# Design review of a nanobody against a Ferrimonas YcfL family protein

The target was a YcfL family protein from Ferrimonas.

Target sequence: MRALILGLLLVIGGCSSQTAGIAVRSDTTEVRVDSYAVADDITLAEVKQRNVGGMLQGSALIISTTSTDRYWQYKFTFFDVEGFPIEVDSSNWVPLNLHGGEQRALQATANNAGAISFELVVRPATDE

Starting nanobody, numbered sequentially along its chain: EVQLVESGGGQVETGGSLRLSCQASGSIFIIIHLAWFRQRPGKEREFVATIKRSSGSTTYGSSVKGRFTISRDNAKSTVYLQMNSLKPEDTAVYYCYAWSSVYQSWGQGTQVTVSS

Structure prediction before any mutation:
């Protein structure tokens, strides 16, 4: 089963989508790049999680590595111990406007005590 | 993997200058950005400067723009942070950071102390 996870990471060579973004996960230092344009304009750092009142809280720093204002959206998705997403219907894209060089802390708290990890996805806000 | 090793930290007086170095090794060709972050006492880690590997374009945090300069030496796989007009509020541990198409990596940090 662990070999399937490594094989999935190797498939990210299909980085041609202009409407996709980037993703990071709390349980690895790996990055998924679906759009190199987004990865060139955004950096995600300090991807962390902690337990707050029995619930998982996820956080990351987002840095705009451009010189101009850009409009983004982001989404946290939480996962259980089996790797399945939790509370998908309550997970929403959140708009984010960043000035060039701006750093911002992004944060979300799971609504389900079964959450043990998260994924953060960032993509351009001007498209779907 | 990418490994990052910082050097050049130390103590300097207000108004002084210091140059930090970060040597990258390993899978360096997948790096998109090399960057400096810092963590002031009791504060969250904050962005300082970044340089794009492909274009050499730079971006600076607002608190250091005009005083700090990030640069690179690709032959040595090294990125630099030239810090001028230093202030006591620049006192922090400075971290090198690599943002790549596969993973993200941090250095161990180097202490900079700016005395009054």

All structures and binding outcomes here were computed, not measured.

1. The first design carried H33Y in CDR1, where His33 lay against the target's Asp40 and Thr65 and hydrogen-bonded to the Asp40 backbone. Next to the starting design, the H33Y variant was predicted to bind far worse, and it was dropped. Tyrosine kept both neighbours and reached target Thr43, but its hydrogen bond went to the Ala39 backbone. The larger ring may have been a poor match for this polar spot.

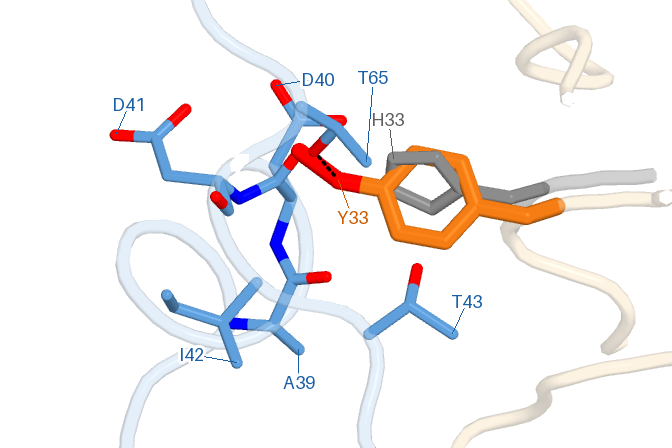
H33Y, with the old side chain in gray, the new one in orange and target residues, including Ala39, Asp40, Thr43 and Thr65, in blue. Here and below, any dashes link polar atoms that lie close in one sampled model; a bond that most other predictions lack is treated as absent in the text.

2. S100R changed a CDR3 serine that only grazed the target's Val31 and Val33. In the prediction, S100R seemed to hurt binding badly, so serine stayed. The variant could not be placed reliably on the target. A long, charged side chain probably had too little room beside these valines.

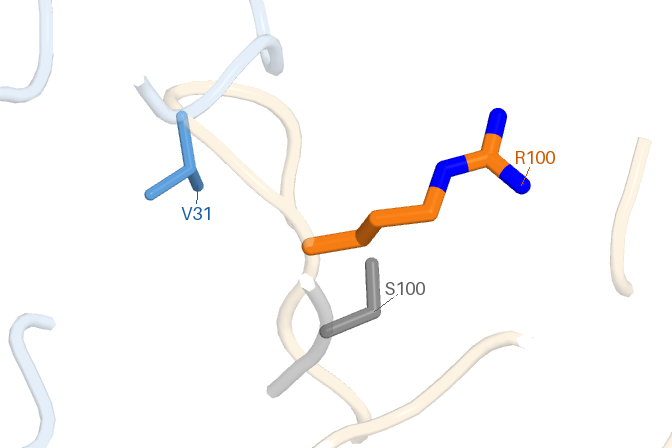
S100R near target Val31, with the variant laid onto the earlier design's pose.

3. K52D reversed the charge of a CDR2 lysine that rested against target Asp40 and formed salt bridges with Asp40 and Asp41. Versus the starting design, the K52D variant was expected to be much the weaker binder and was set aside. No dependable binding arrangement emerged. The likely cause was that a carboxylate would repel the aspartates that lysine had attracted.

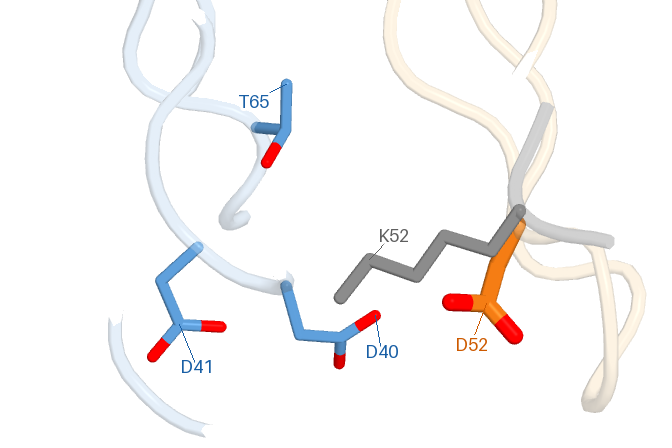
K52D laid onto the earlier design's pose, beside target Asp40, Asp41 and Thr65.

4. S100G removed the side chain of the CDR3 serine that brushed target Val31 and Val33. Next to the starting design, the S100G variant was predicted to bind far better, and it became the best design so far. Gly100 itself hardly met Val31, but the binder's Ser101 gained a backbone hydrogen bond to that valine while leaving target Tyr36. Binder Tyr103 took over from Trp99 against target Val24, binder Ile32 reached target Asp40, and binder Thr59 lost its bond to the target's Thr65 backbone. Glycine's small size and flexibility may have let the loop settle against the target, which would also fit the result with arginine.

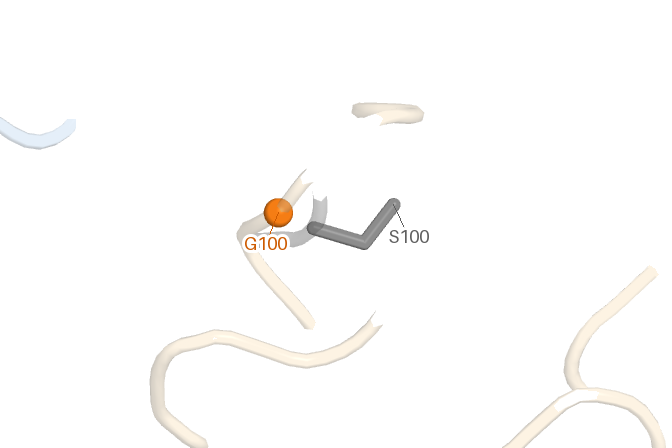
S100G, with no target residue close enough to be drawn.

5. K52Y was made on the S100G design, where Lys52 paired with target Asp40 and Asp41 and also hydrogen-bonded to the Thr65 backbone. As modelled, K52Y seemed to hurt binding severely and was not kept. The variant's position on the target was uncertain. Tyrosine is uncharged, so losing the salt bridges may have been damaging even without repulsion, although its bulk could have contributed.

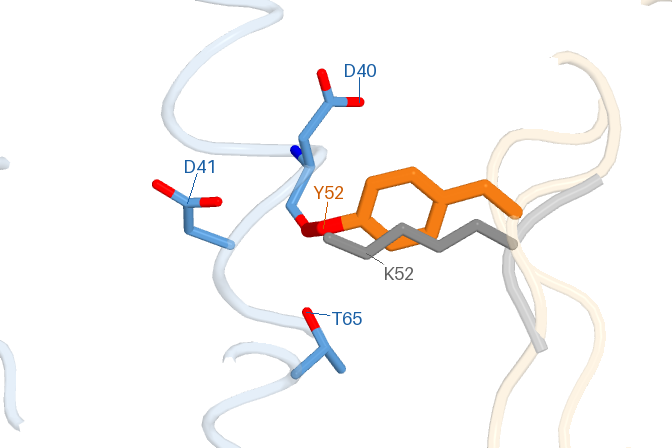
K52Y with target Asp40, Asp41 and Thr65.

6. T59S took a methyl group from a CDR2 threonine that sat against target Thr65. Versus the best design so far, the T59S variant was predicted to be the weaker binder, and threonine was retained. Serine still touched Thr65 and added a hydrogen bond to the target's Thr66 backbone, while CDR3 gained contacts with target Thr28 and Thr29. These gains did not explain the decline.

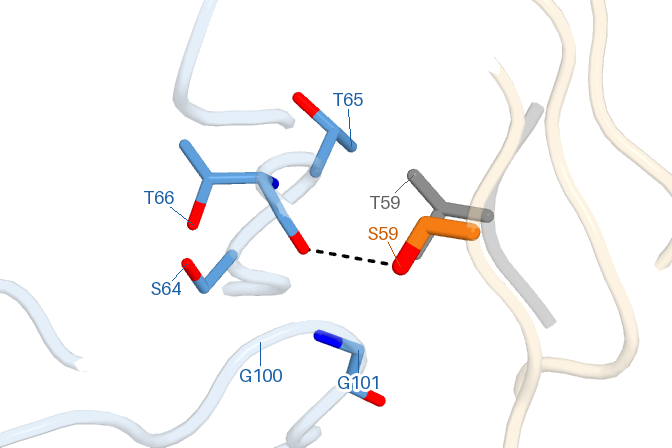
T59S with target Ser64, Thr65, Thr66, Gly100 and Gly101.

7. Q104L replaced a CDR3 glutamine that, in the S100G design, hydrogen-bonded to the backbone of target Val47. Next to that design, the Q104L variant was computed to bind better, so both mutations were carried forward. Leu104 lay against target Thr29 and Val31, and its backbone bonded to that of Thr29. Elsewhere, binder His33 gained hydrogen bonds to target Asp40, while the framework lost a contact with target Ile63 and a bond to Gln103. Leucine probably suited the nonpolar surface around Val31 better than an amide did, though the more distant shifts may also have mattered.

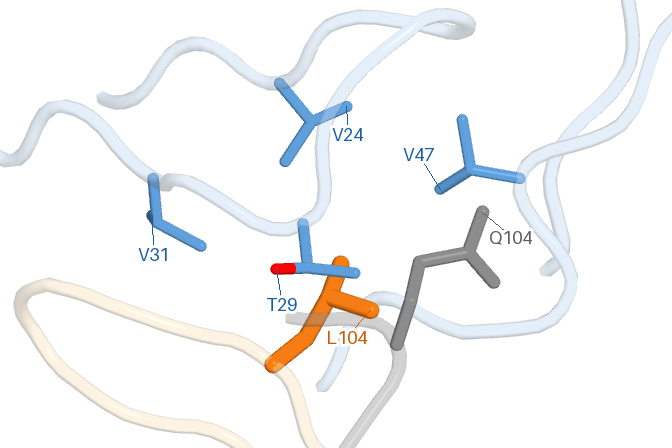
Q104L with target Val24, Thr29, Val31 and Val47, the old binder laid onto the new pose.

8. K52Q put a neutral amide in place of Lys52, which now formed a salt bridge with target Asp40 and bonded to the backbones of Asp40 and Thr65. In the prediction, K52Q seemed to hurt binding greatly, and it was discarded. Glutamine managed only a hydrogen bond to Asp40, and binder His33 lost its bonds to target Ile42, Thr43 and the Asp40 side chain. Together with the aspartate and tyrosine results, this suggested that the site needed a positive charge and that polarity alone was insufficient.

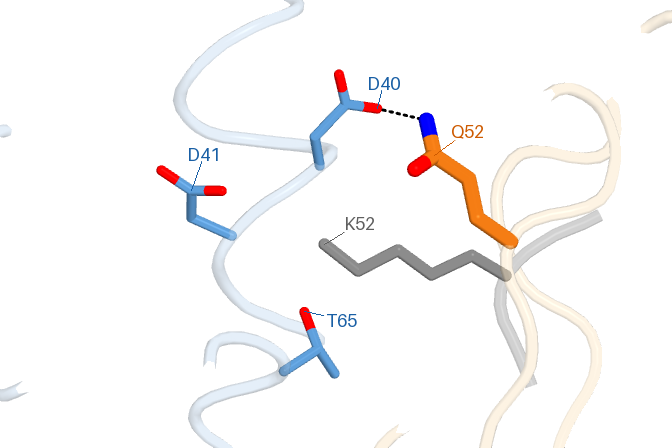
K52Q with target Asp40, Asp41 and Thr65.

9. Y103F removed the hydroxyl from a CDR3 tyrosine that leaned on target Glu30. Versus the best design so far, the Y103F variant was expected to be a far weaker binder and went no further. Phenylalanine only skimmed target Thr29 and Val31, and CDR1 lost some of its contacts with target Asp40 and Ile42. A polar tip may have been important for seating this residue beside the acidic Glu30.

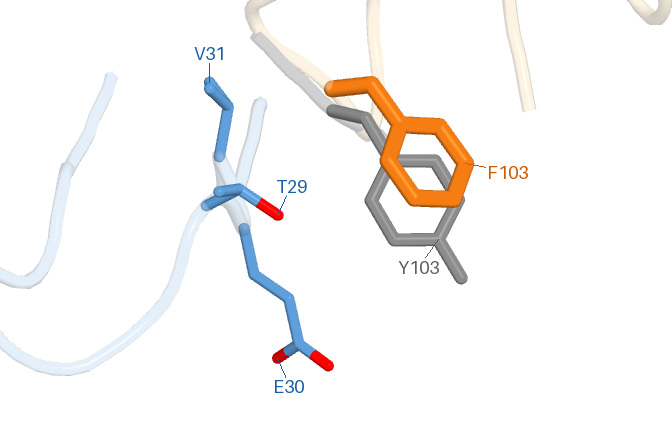
Y103F with target Thr29, Glu30 and Val31.

10. Y97S shortened a CDR3 tyrosine that stretched across the target strand at Thr43, Leu44 and Ala45 and hydrogen-bonded to the Leu44 backbone. Next to the best design so far, the Y97S variant was predicted to bind far worse, so tyrosine stayed. Serine made no consistent contact with the target. Although it had a hydroxyl, it was presumably too short to reach the strand.

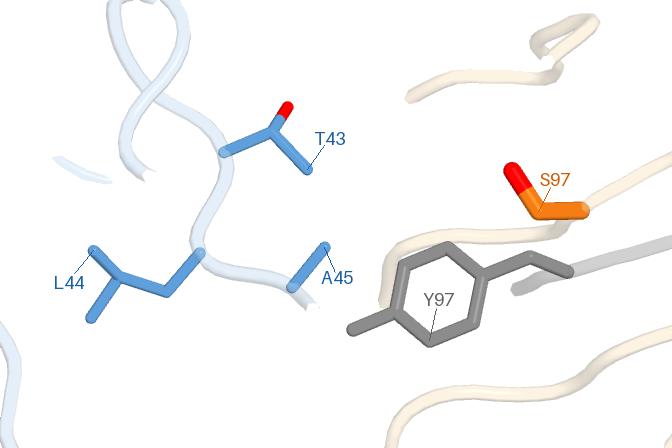
Y97S with target Thr43, Leu44 and Ala45.

11. Y97M exchanged the same tyrosine, with its contacts along target Thr43 to Ala45, for a flexible, nonpolar side chain. As computed, Y97M seemed to hurt binding sharply and was dropped. Methionine made only a glancing contact with Thr43. Since neither a small hydroxyl nor a hydrophobic chain could stand in, the position probably depended on a ring that covered the strand and held a hydrogen-bond donor at its backbone.

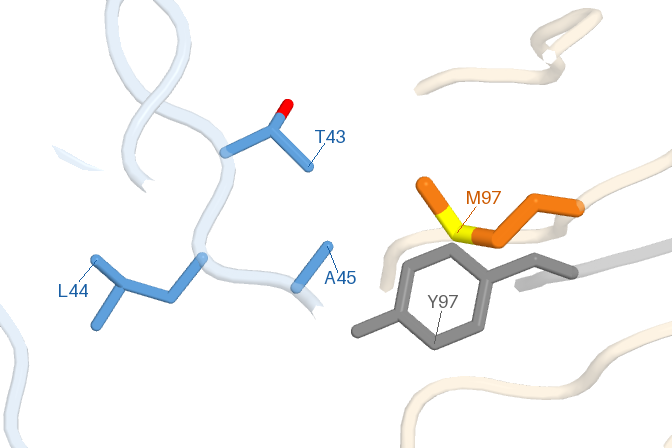
Y97M with target Thr43, Leu44 and Ala45.

12. Y103K placed a positive charge where the binder's Tyr103 met target Glu30. Versus the best design so far, the Y103K variant was predicted to be about as good a binder, and it was not adopted. Lysine lightly touched the target loop from Thr28 to Val31. Binder Leu104 gained contacts with target Val24 and Val47, while others, including that of binder Trp99 with Val24, were lost. Set beside Y103F, this suggested that a polar or charged end mattered more here than an aromatic ring.

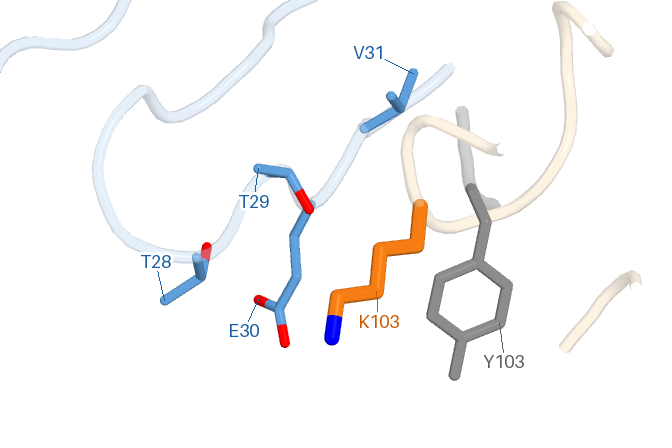
Y103K with target Thr28, Thr29, Glu30 and Val31.

13. T50S trimmed a CDR2 threonine that was only marginally in contact with target Thr43 and Thr65. In the model, T50S seemed to hurt binding, and it was left out. Serine kept just a faint contact with Thr65. CDR1 lost some contacts with target Asp40 and Ile42, and the binder's Glu44 came close to the like-charged target Glu46. The methyl group may have helped indirectly by supporting neighbouring binder side chains.

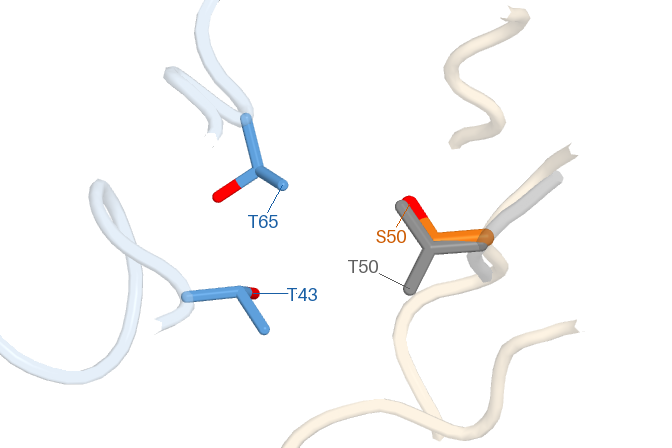
T50S with target Thr43 and Thr65.

14. W99K replaced a CDR3 tryptophan that nestled among target Ile22, Val24, Val31, Thr43 and Leu44 and hydrogen-bonded to the backbones of Ala39 and Ile42. Next to the best design so far, the W99K variant was predicted to bind far worse and was set aside. The modelling gave no trustworthy placement for it. Lysine would probably have left this largely hydrophobic site underfilled while burying a charge there.

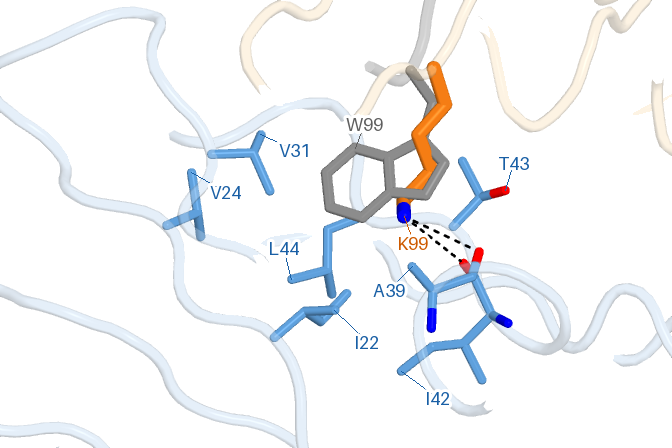
W99K with target Ile22, Val24, Val31, Ala39, Ile42, Thr43 and Leu44.

15. L104F enlarged the CDR3 leucine that touched target Thr29 and Val31 and shared a backbone hydrogen bond with Thr29. In the prediction, L104F seemed roughly neutral for binding, so leucine remained. Phenylalanine preserved those interactions and also reached target Val24 and Val47. The patch apparently accepted either hydrophobic residue, with no clear benefit from the extra bulk.

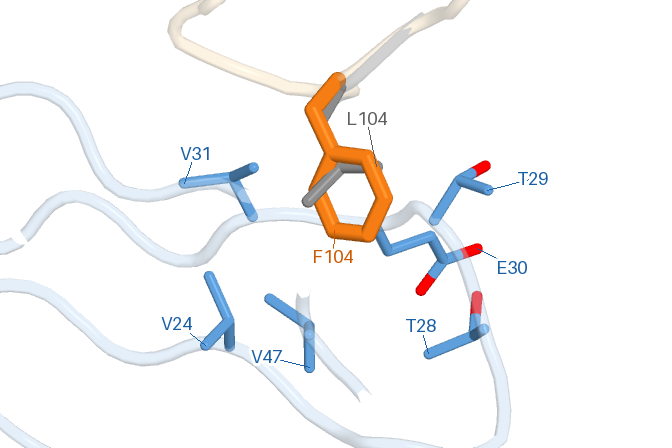
L104F with target residues including Val24, Thr29, Val31 and Val47.

The best design overall combined S100G and Q104L. It was predicted to bind far better than the starting nanobody, and its interface was modelled with confidence.

Final sequence: EVQLVESGGGQVETGGSLRLSCQASGSIFIIIHLAWFRQRPGKEREFVATIKRSSGSTTYGSSVKGRFTISRDNAKSTVYLQMNSLKPEDTAVYYCYAWGSVYLSWGQGTQVTVSS

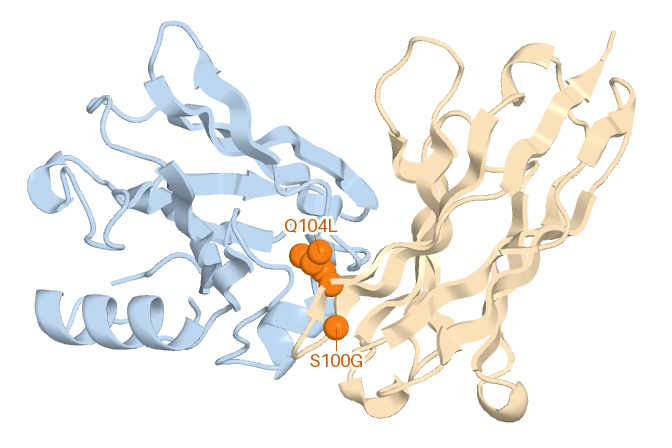
The whole final complex, with the target in pale blue, the binder in pale orange and the S100G and Q104L changes as orange spheres.

The predictions favored a binder anchored by aromatic residues in CDR3. Trp99 filled the hydrophobic site around target Ile22, Val24, Val31 and Leu44, and Tyr97 covered the strand from Thr43 to Ala45, with both also bonding to the target backbone. The acidic patch at target Asp40 and Asp41 called for a positive charge at binder position 52, with histidine preferred over tyrosine at 33. The framework's Phe37, Phe47, Arg45 and Trp106 added further contacts, including a salt bridge from Arg45 to target Glu46, but were never varied.

Near the target's Thr29 to Val31 loop, the predictions favored glycine at binder position 100, a polar-tipped tyrosine or lysine at 103, and a hydrophobic leucine or phenylalanine at 104. They argued against removing the charge at 52, giving up the rings at 97 or 99, placing arginine at 100 or phenylalanine at 103, and trimming the threonines at 50 or 59 to serine.